# A nanobody against the helical face of a Chloroflexota DNA-binding protein

A surface that mixes exposed leucines with charged side chains poses a chemical problem: a binder must cover the hydrocarbon without stranding the neighbouring charges away from water. The target here, a DNA-binding protein from Chloroflexota (possibly one domain of it), presents such a surface on its helices and adjoining loops. The binder is a nanobody of 121 residues. All structures and rankings below come from computation, and none is an experimental measurement.

Target: MNKNADPLAWATLAEEDYLLARLALSQEKPLQYGVCFHAQQCAEKYLKAILALQGKAFPKTHDLLALSDLCQQSGVIVPISADRLDRLSAYAVQVRYPGEEPTLEETQDAIEIAQATRRFVREFVGLY

Starting nanobody: EVQLVESGGGTVQPGGSLRLSCEVSGTNIIILILGWDRQAPGKQRELVATILSDGRPVYADSVKGRFAISRDKDKNTVYLEMNNLKPEDTAVYYCDVFYYDSSRQVLGDSWGQGTQVTVSS

Structure prediction before any mutation:
Amino acid sequence: MNKNADPLAWATLAEEDYLLARLALSQEKPLQYGVCFHAQQCAEKYLKAILALQGKAFPKTHDLLALSDLCQQSGVIVPISADRLDRLSAYAVQVRYPGEEPTLEETQDAIEIAQATRRFVREFVGLY
Amino acid sequence: EVQLVESGGGTVQPGGSLRLSCEVSGTNIIILILGWDRQAPGKQRELVATILSDGRPVYADSVKGRFAISRDKDKNTVYLEMNNLKPEDTAVYYCDVFYYDSSRQVLGDSWGQGTQVTVSS
């Protein structure tokens, strides 16, 4: 059975990623990639909760702008700018080279973008 | 609506133990995530422990190995066993729930009023 049709399951998993991002951030020295990864996962899964609610199929993707575009196609305008969604997607890419870790500023930006996405989706999904 | 009742706080010496409990109630409530936050004076509220949807506990590094979270699903009660307490554990501890209200078809967050834990010599 395709679990893509369960908005509540997606929202629960998204909230877990939010909690994990908060844990990574709360370290004495924040685990910056961990924050960015879980922030991106939080936003991704919340957008998938919208798509599940709207009955719209979606690919396996981490591209937040692509998911936001699908939300718009289903009639839901996500009030997070394309630039912010692209930045969050980019922050979550696993570092392939030494010295390419997110900065603290980028880490804070990542969690703020996830928070904005979270607030919007939770209100929309009839979940508040 | 959801009600949370926290209990078990108090004053202990360093090295002491406490057991916090939180009873979650409400009609037509599906509990999705349960956990504990804390807030020390002058500090931001921080996650202490949570139980994920698959039942796995997750802990802040500062309490790992000393605290244990558990849940009694029959009573909708979550516990926090706190061992080897340190002065830096002094805080108000909040029970925290992420839930679905099936009758109103809304997600919600709720916290209790908090229970004070004080670790002092």
């Amino acid at each position: 059975m395709n679990k893509n049709a369960d908005p509540l399951a997606w929202a629960t998993l998204a909230e877990e990623d939010y909690l994990l991002a908060r844990l990574a951030l709360s370290q004495e020295k924040p685990l910056q990639y961990g924050v960015c990864f879980h922030a991106q996962q939080c936003a991704e899964k919340y957008l998938k909760a919208i798509l599940a609610l709207q009955g719209k199929a979606f690919p396996k993707t981490h591209d937040l702008l692509a998911l936001s575009d699908l939300c718009q196609q289903s009639g839901v305008i996500v009030p997070i700018s394309a630039d912010r969604l692209d930045r969050l997607s980019a922050y979550a890419v696993q570092v392939r080279y030494p010295g390419e870790e997110p900065t603290l500023e980028e880490t804070q930006d990542a969690i703020e973008i996830a928070q904005a996405t979270r607030r919007f989706v939770r209100e929309f999904v009839g979940l508040y | 609506e959801v009600q949370l009742v926290e209990s078990g706080g108090g004053t202990v010496q360093p090295g002491g133990s406490l057991r916090l409990s939180c009873e979650v109630s409400g009609t037509n409530i599906i509990i999705l995530i349960l956990g504990w936050d804390r807030q020390a004076p002058g500090k931001q509220r921080e996650l202490v422990a949570t139980i994920l949807s698959d039942g796995r506990p997750v802990y802040a590094d500062s309490v790992k190995g000393r605290f244990a979270i558990s849940r009694d699903k029959d009573k909708n009660t979550v516990y926090l066993e706190m061992n080897n307490l340190k002065p830096e554990d002094t805080a108000v501890y909040y029970c925290d729930v992420f839930y679905y209200d099936s009758s109103r078809q809304v997600l919600g967050d709720s916290w209790g009023q908090g229970t004070q834990v004080t670790v002092s010599s």

Numbering runs sequentially along each chain and follows no antibody scheme. Mutations are always in the binder, and target residues are marked as such. Each mutant is made from, and compared with, the incumbent, the best design up to that point.

## CDR2 and CDR3 along the helical face

The V58W mutant ranks far lower than the starting design. In CDR2, Val58 rests against target Leu20 and Leu23, and tryptophan reaches the same pair without finding a new partner. The contacts alone do not explain the drop, although the indole may be too bulky for this spot.

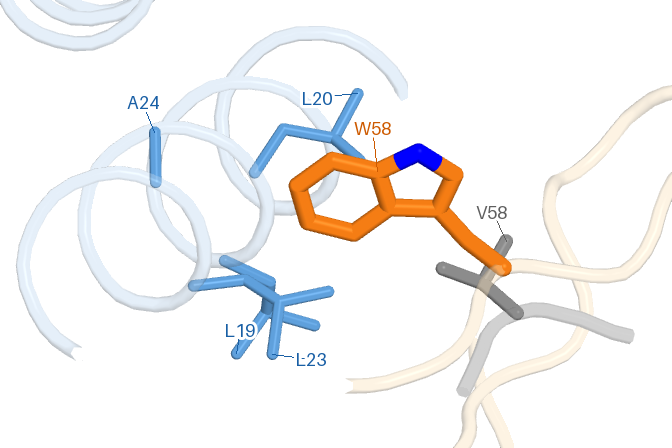
V58W beside target Leu20 and Leu23, with the old side chain in gray, the new one in orange and target residues in blue. In every panel, a dashed line is a polar contact in that particular model; some don't hold up in repeat predictions, and the text doesn't count them.

Combining L107F, G108E and D109Y in CDR3 also ranks far lower, and no reliable binding pose emerges. In the incumbent, Leu107 packs against target Leu127 and shares a backbone hydrogen bond with it. Gly108 grazes target Arg122, while Asp109 forms a salt bridge with that arginine close to target Glu15. Three larger side chains may crowd this stretch, but their effects cannot be separated.

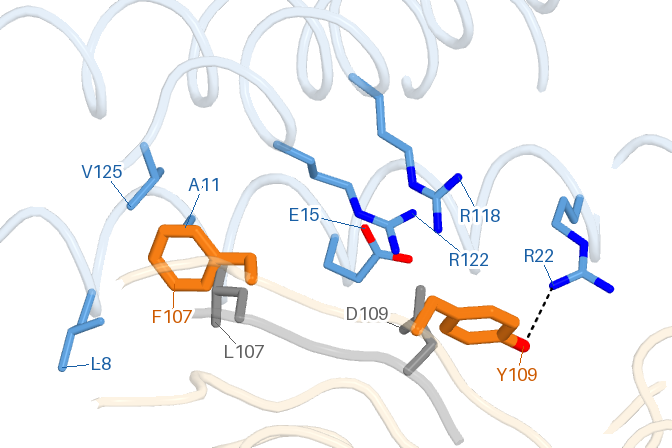
L107F and D109Y among target Glu15, Arg118, Arg122 and Val125.

With Y100V, Q105M and V106W, the design ranks lower. Valine keeps the contact of Tyr100 with target Leu8, and residue 105 shifts from brushing target Gly126 and Leu127 to brushing Leu8. Trp106 meets target Gly126, whereas Val106 lies against target Leu127 and Tyr128. Elsewhere, Leu32 gains contact with target Thr12 and Asp61 a backbone hydrogen bond to target Gln27, evidently without offsetting the combined cost.

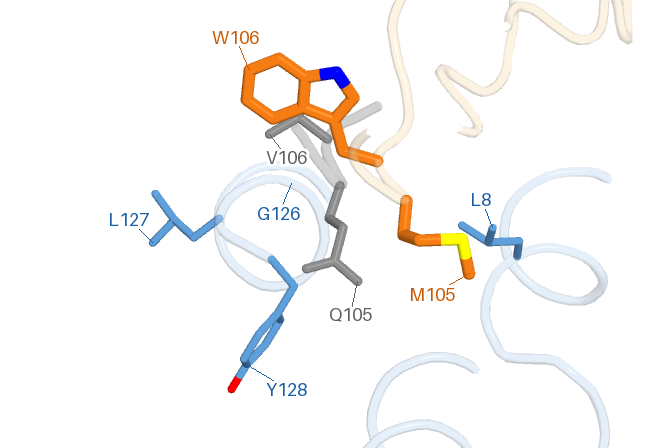
V106W and Q105M near target Leu8, Gly126, Leu127 and Tyr128.

S53N ranks lower as well. Ser53 in CDR2 hydrogen-bonds to target Glu16 through both its backbone and its side chain. Asparagine retains the backbone bond and packs against target Thr12 and Glu16, but loses the side-chain bond. The short hydroxyl plausibly meets this carboxylate at a better angle than the amide can.

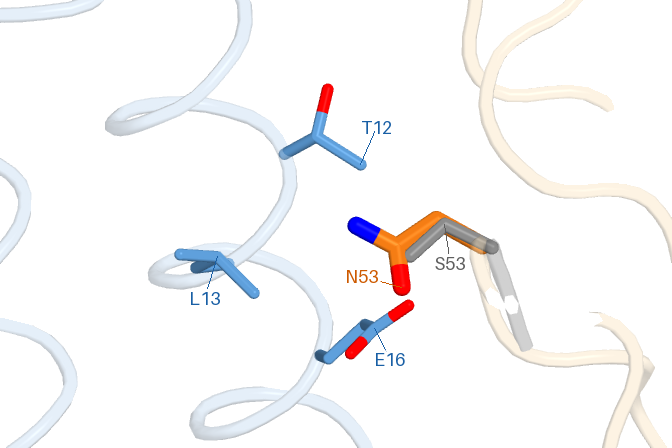
S53N next to target Thr12, Leu13 and Glu16.

## CDR3 near target Glu15 and the C-terminus

Adding a hydroxyl through F98Y gives a lower-ranking mutant. Phe98 lies against target Glu15 and Arg122, whose side chains offer hydrocarbon stems as well as charged tips. Tyrosine keeps only the glutamate contact. Its hydroxyl may need extra room or a hydrogen-bonding partner that the site does not supply.

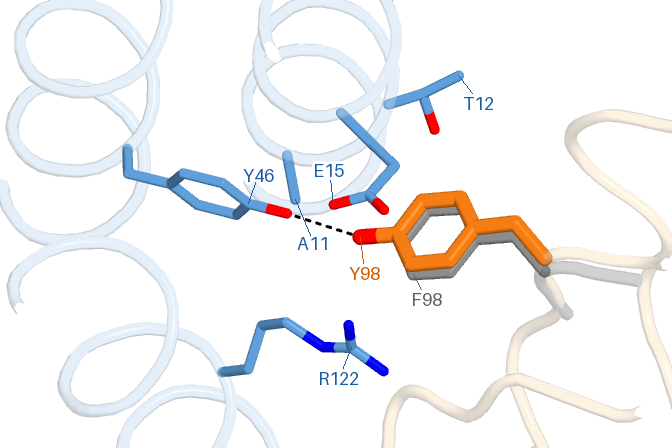
F98Y with target Thr12, Glu15, Tyr46 and Arg122.

At the same position, F98E ranks far lower and leaves the complex without a dependable pose. Glutamate could in principle pair with target Arg122, but it removes the ring and brings negative charge towards target Glu15. Lost packing and repulsion are both plausible causes.

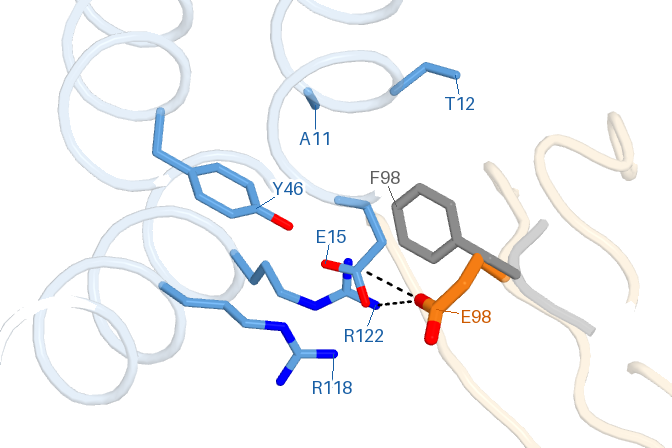
F98E with target Glu15, Arg118 and Arg122.

The S102R, Q105R and V106S mutant ranks level with the incumbent, which remains the starting design. Residue 102 has no persistent target contact as either serine or arginine. Arg105 reaches target Tyr128, while Ser106 gives up the valine's packing on target Leu127 and Tyr128 and only skims Gly126. Either the gain balances the loss or neither matters much.

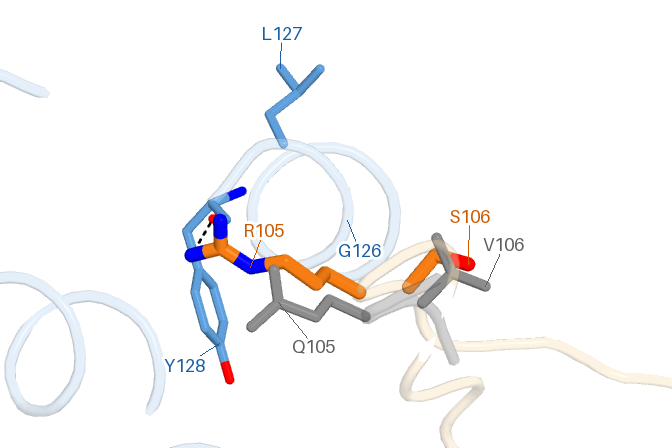
Q105R and V106S beside target Gly126, Leu127 and Tyr128.

## CDR2 and neighbouring loop positions

Together, L52F, D54S and V106S rank higher, and this mutant becomes the incumbent. Leu52 packs only against target Glu16, whereas phenylalanine extends across target Leu19 and Leu20 too. Residue 54 stays clear of the target, and Ser106 again trades the valine's packing for a glancing contact with target Gly126. Covering two exposed leucines with a ring is an attractive explanation, although no mutant isolates L52F.

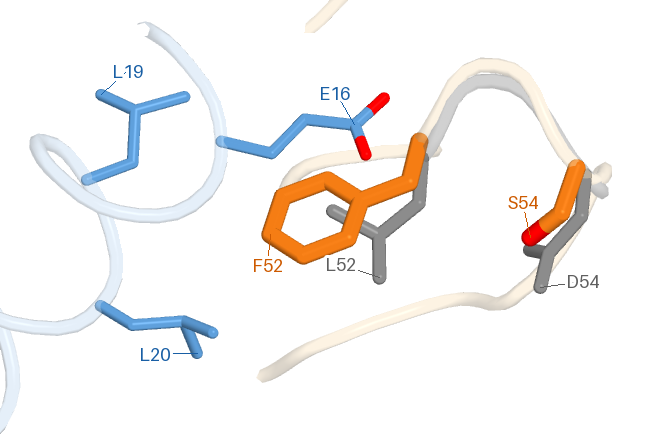
L52F and D54S with target Glu16, Leu19 and Leu20.

Introducing I29T, I31L and V58A leaves the rank essentially unchanged, and the mutations are not kept. Neither CDR1 position holds a lasting target contact before or after. Val58 now only brushes target Leu20 and Leu23, and alanine does likewise. In this background, position 58 appears to tolerate a smaller side chain.

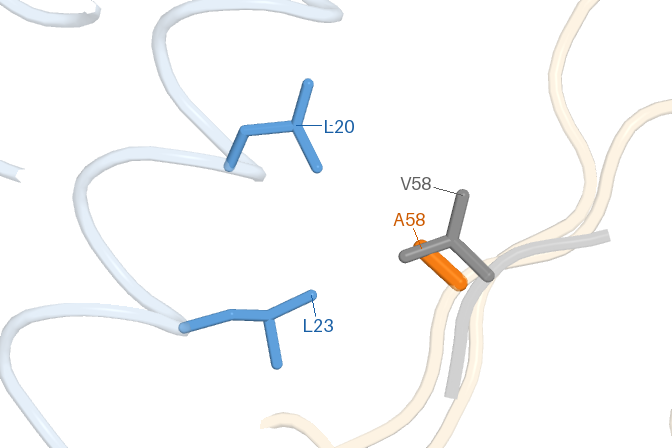
V58A opposite target Leu20 and Leu23.

A mutant carrying S53D, V58A and D109N ranks higher and takes over as incumbent. Asp53 keeps the backbone hydrogen bond to target Glu16 but not the serine's side-chain bond, and Ala58 remains at the fringe. Asn109 replaces the salt bridge to target Arg122 with a hydrogen bond and removes a negative charge near target Glu15. Leu32 also gains contact with target Leu8, while Leu107 loses one with target Arg122.

Relief of repulsion at position 109 is a reasonable inference, but the three mutations are not resolved individually. The contacts do not explain why an aspartate is tolerated beside target Glu16.

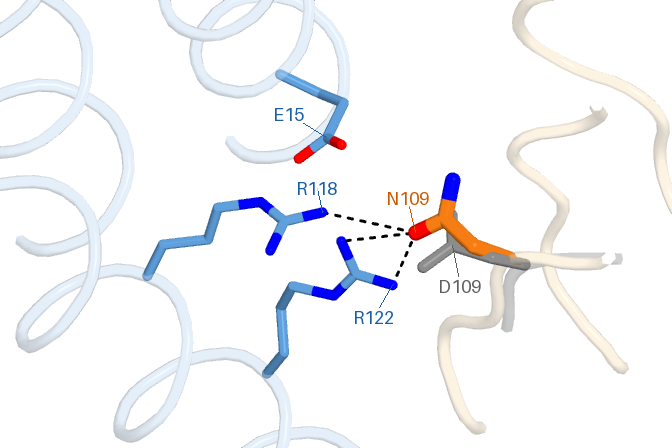
D109N among target Glu15, Arg118 and Arg122.

P57T ranks about the same as the incumbent and is not carried forward. Neither proline nor threonine engages the target consistently from this CDR2 position. Releasing the proline's backbone constraint seems to matter little to the interface.

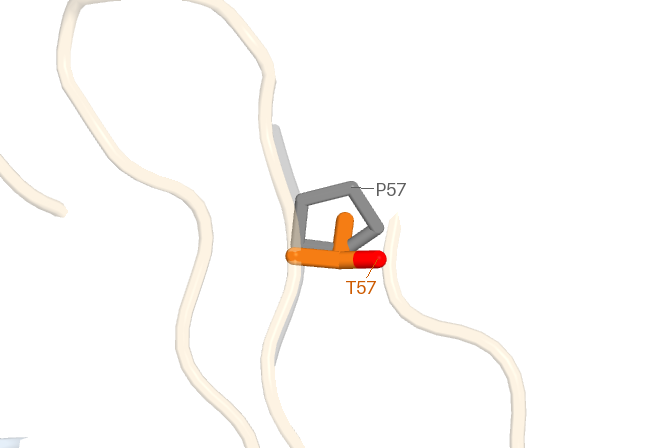
P57T, with no target residue near enough to be drawn.

## The three CDRs around the target's first helix and tail

The combination of T50I, F98W and N109R ranks far lower, with no convincing pose. In the incumbent, Thr50 lightly touches target Leu19, Phe98 packs against target Glu15 and Arg122, and Asn109 hydrogen-bonds to that arginine. All three replacements are larger, and Arg109 would place a positive charge near target Arg122. Crowding or repulsion could be responsible.

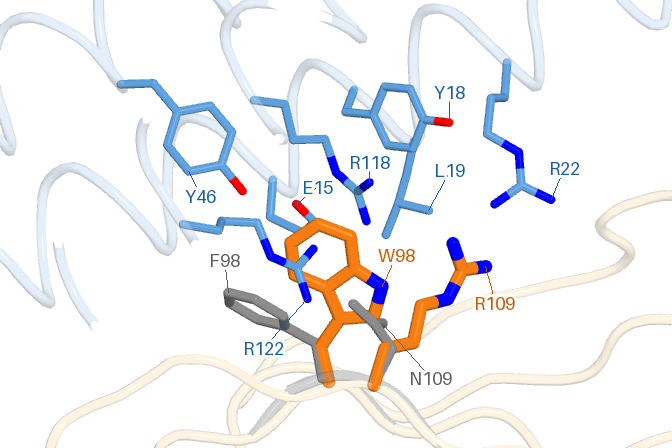
F98W and N109R laid onto the incumbent's pose, near target Glu15, Arg118 and Arg122.

For L32V, Y100Q and Q105W, the rank is again far lower. Residue 32 switches from target Leu8 to Thr12, while Gln100 still meets target Leu8. Gln105 only skirts the target's tail, but tryptophan packs against target Pro7, Leu8, Leu53 and Tyr128. Leu107 exchanges target Val125 for Leu8, Ile33 loses target Thr12, and Asp53 loses its backbone bond to target Glu16. Extensive new packing thus need not help when established contacts are disturbed.

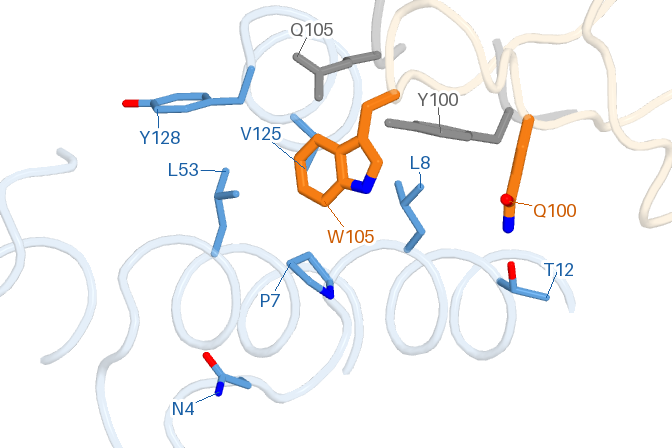
Q105W and Y100Q near target Pro7, Leu8, Leu53 and Tyr128.

F52N, F98M and L107F jointly rank far lower, and the binder cannot be placed with confidence. The mutant removes the ring covering target Glu16, Leu19 and Leu20 and the ring against target Glu15 and Arg122. It also enlarges the side chain that rests on target Val125. Any of these changes could contribute.

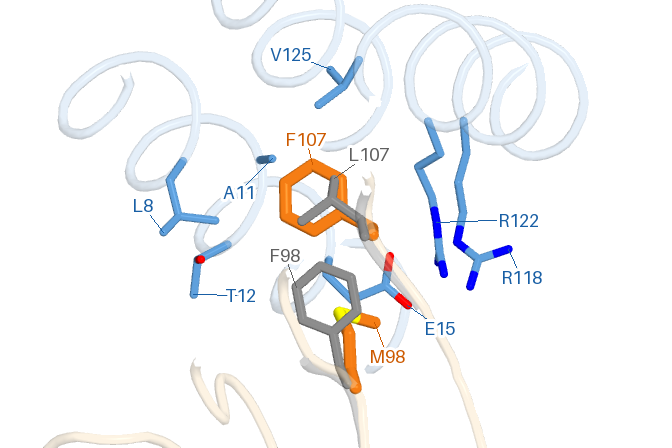
F98M and L107F laid onto the incumbent's pose, near target Glu15, Arg122 and Val125.

On its own, F98L ranks far lower and likewise yields no trustworthy pose. Leucine is nonpolar, but cannot reproduce the flat face that Phe98 presents to target Glu15 and Arg122. Taken with the tyrosine and glutamate mutants, this suggests a need for the particular shape of an unsubstituted phenyl ring.

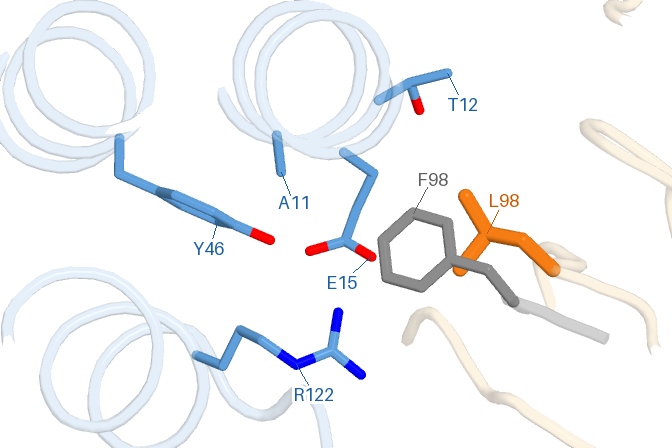
F98L with target Thr12, Glu15, Tyr46 and Arg122.

The mutant with L32R, I33L and F52W falls far lower in rank, also without a settled pose. In the incumbent, Leu32 touches target Leu8, Ile33 spans target Thr12, Glu15, Glu16 and Leu19, and Phe52 covers the adjacent patch. A new charge, altered branching and a larger ring arrive together on one helix, so no single cause can be assigned.

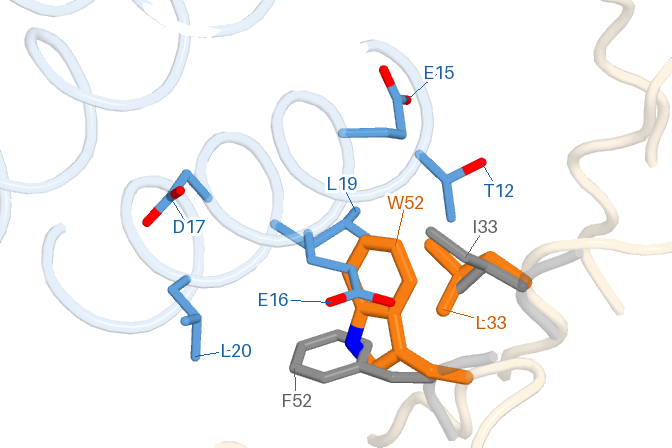
F52W and I33L laid onto the incumbent's pose, along target Thr12, Glu15, Glu16, Leu19 and Leu20.

L32V alone ranks far lower. The shorter, β-branched valine leaves target Leu8 for Thr12, and neighbouring Ile33 loses its own contact with that threonine. Leucine's reach probably helps seat CDR1 along the helix. This mutation could by itself account for the earlier drop seen with Y100Q and Q105W alongside it.

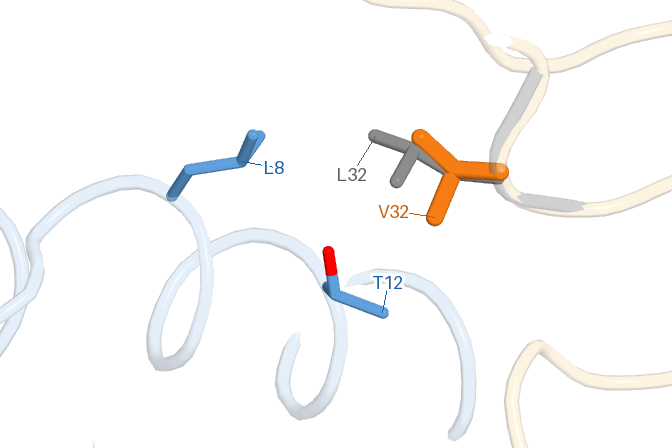
L32V with target Leu8 and Thr12.

Removing a side chain with L107G ranks higher, making this mutant the incumbent. Leu107 packs against target Val125, whereas glycine forms backbone-to-backbone hydrogen bonds with target Gly126 and Tyr128. Phe98 also gains target Thr12 and Leu127 while leaving Arg122. The small, flexible glycine probably lets the two main chains approach closely enough to pair.

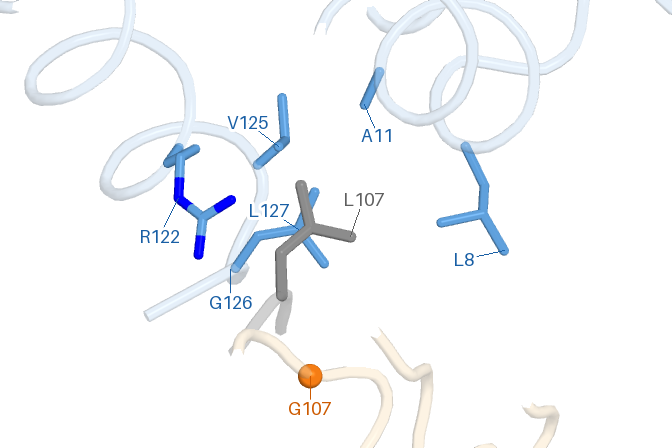
L107G near target Arg122, Val125, Gly126 and Leu127.

## The assembled interface

The best design overall carries L52F, S53D, D54S, V58A, V106S, L107G and D109N. It ranks far higher than the starting nanobody and its interface is predicted with confidence, although whether it really binds is unknown.

Final nanobody: EVQLVESGGGTVQPGGSLRLSCEVSGTNIIILILGWDRQAPGKQRELVATIFDSGRPAYADSVKGRFAISRDKDKNTVYLEMNNLKPEDTAVYYCDVFYYDSSRQSGGNSWGQGTQVTVSS

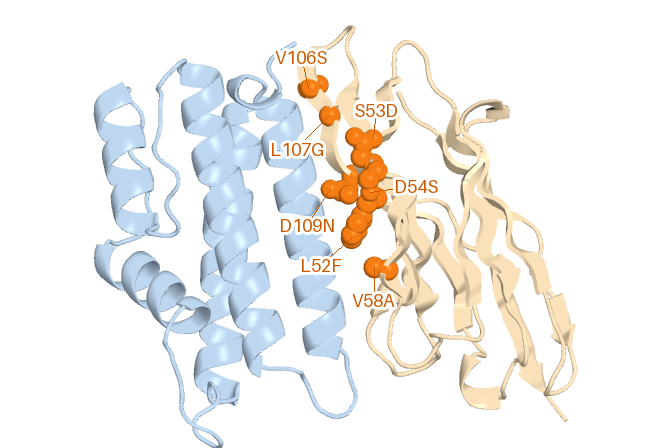
The final complex, with the target in pale blue, the binder in pale orange and side chains that differ from the start as orange spheres.

Along the target's first helix, the predictions favor nonpolar side chains of well-matched shape. Leu32 and Tyr100 meet target Leu8, Ile33 spans target Thr12 to Leu19, and Phe52 covers target Glu16, Leu19 and Leu20. Thr50 adds packing on target Leu19, framework Leu47 on target Leu19 and Leu23, and framework Asp61 on target Gln27. Single mutants give the firmest support to leucine at 32 and to phenylalanine at 98, which ends up against target Thr12, Glu15 and Leu127.

For polar contacts, the predictions favor glycine at 107 pairing with the target's C-terminal backbone, and retain the backbone bond from residue 53 to target Glu16. A neutral hydrogen-bonding partner for target Arg122 at 109 also appears suitable, though that evidence comes from a combined mutant. The changes to avoid are tryptophan at 58, valine at 32, asparagine in place of Ser53, and any of the tested replacements for Phe98. Added bulk around positions 107 to 109 is also suspect, since it occurs only in mutants that rank far lower.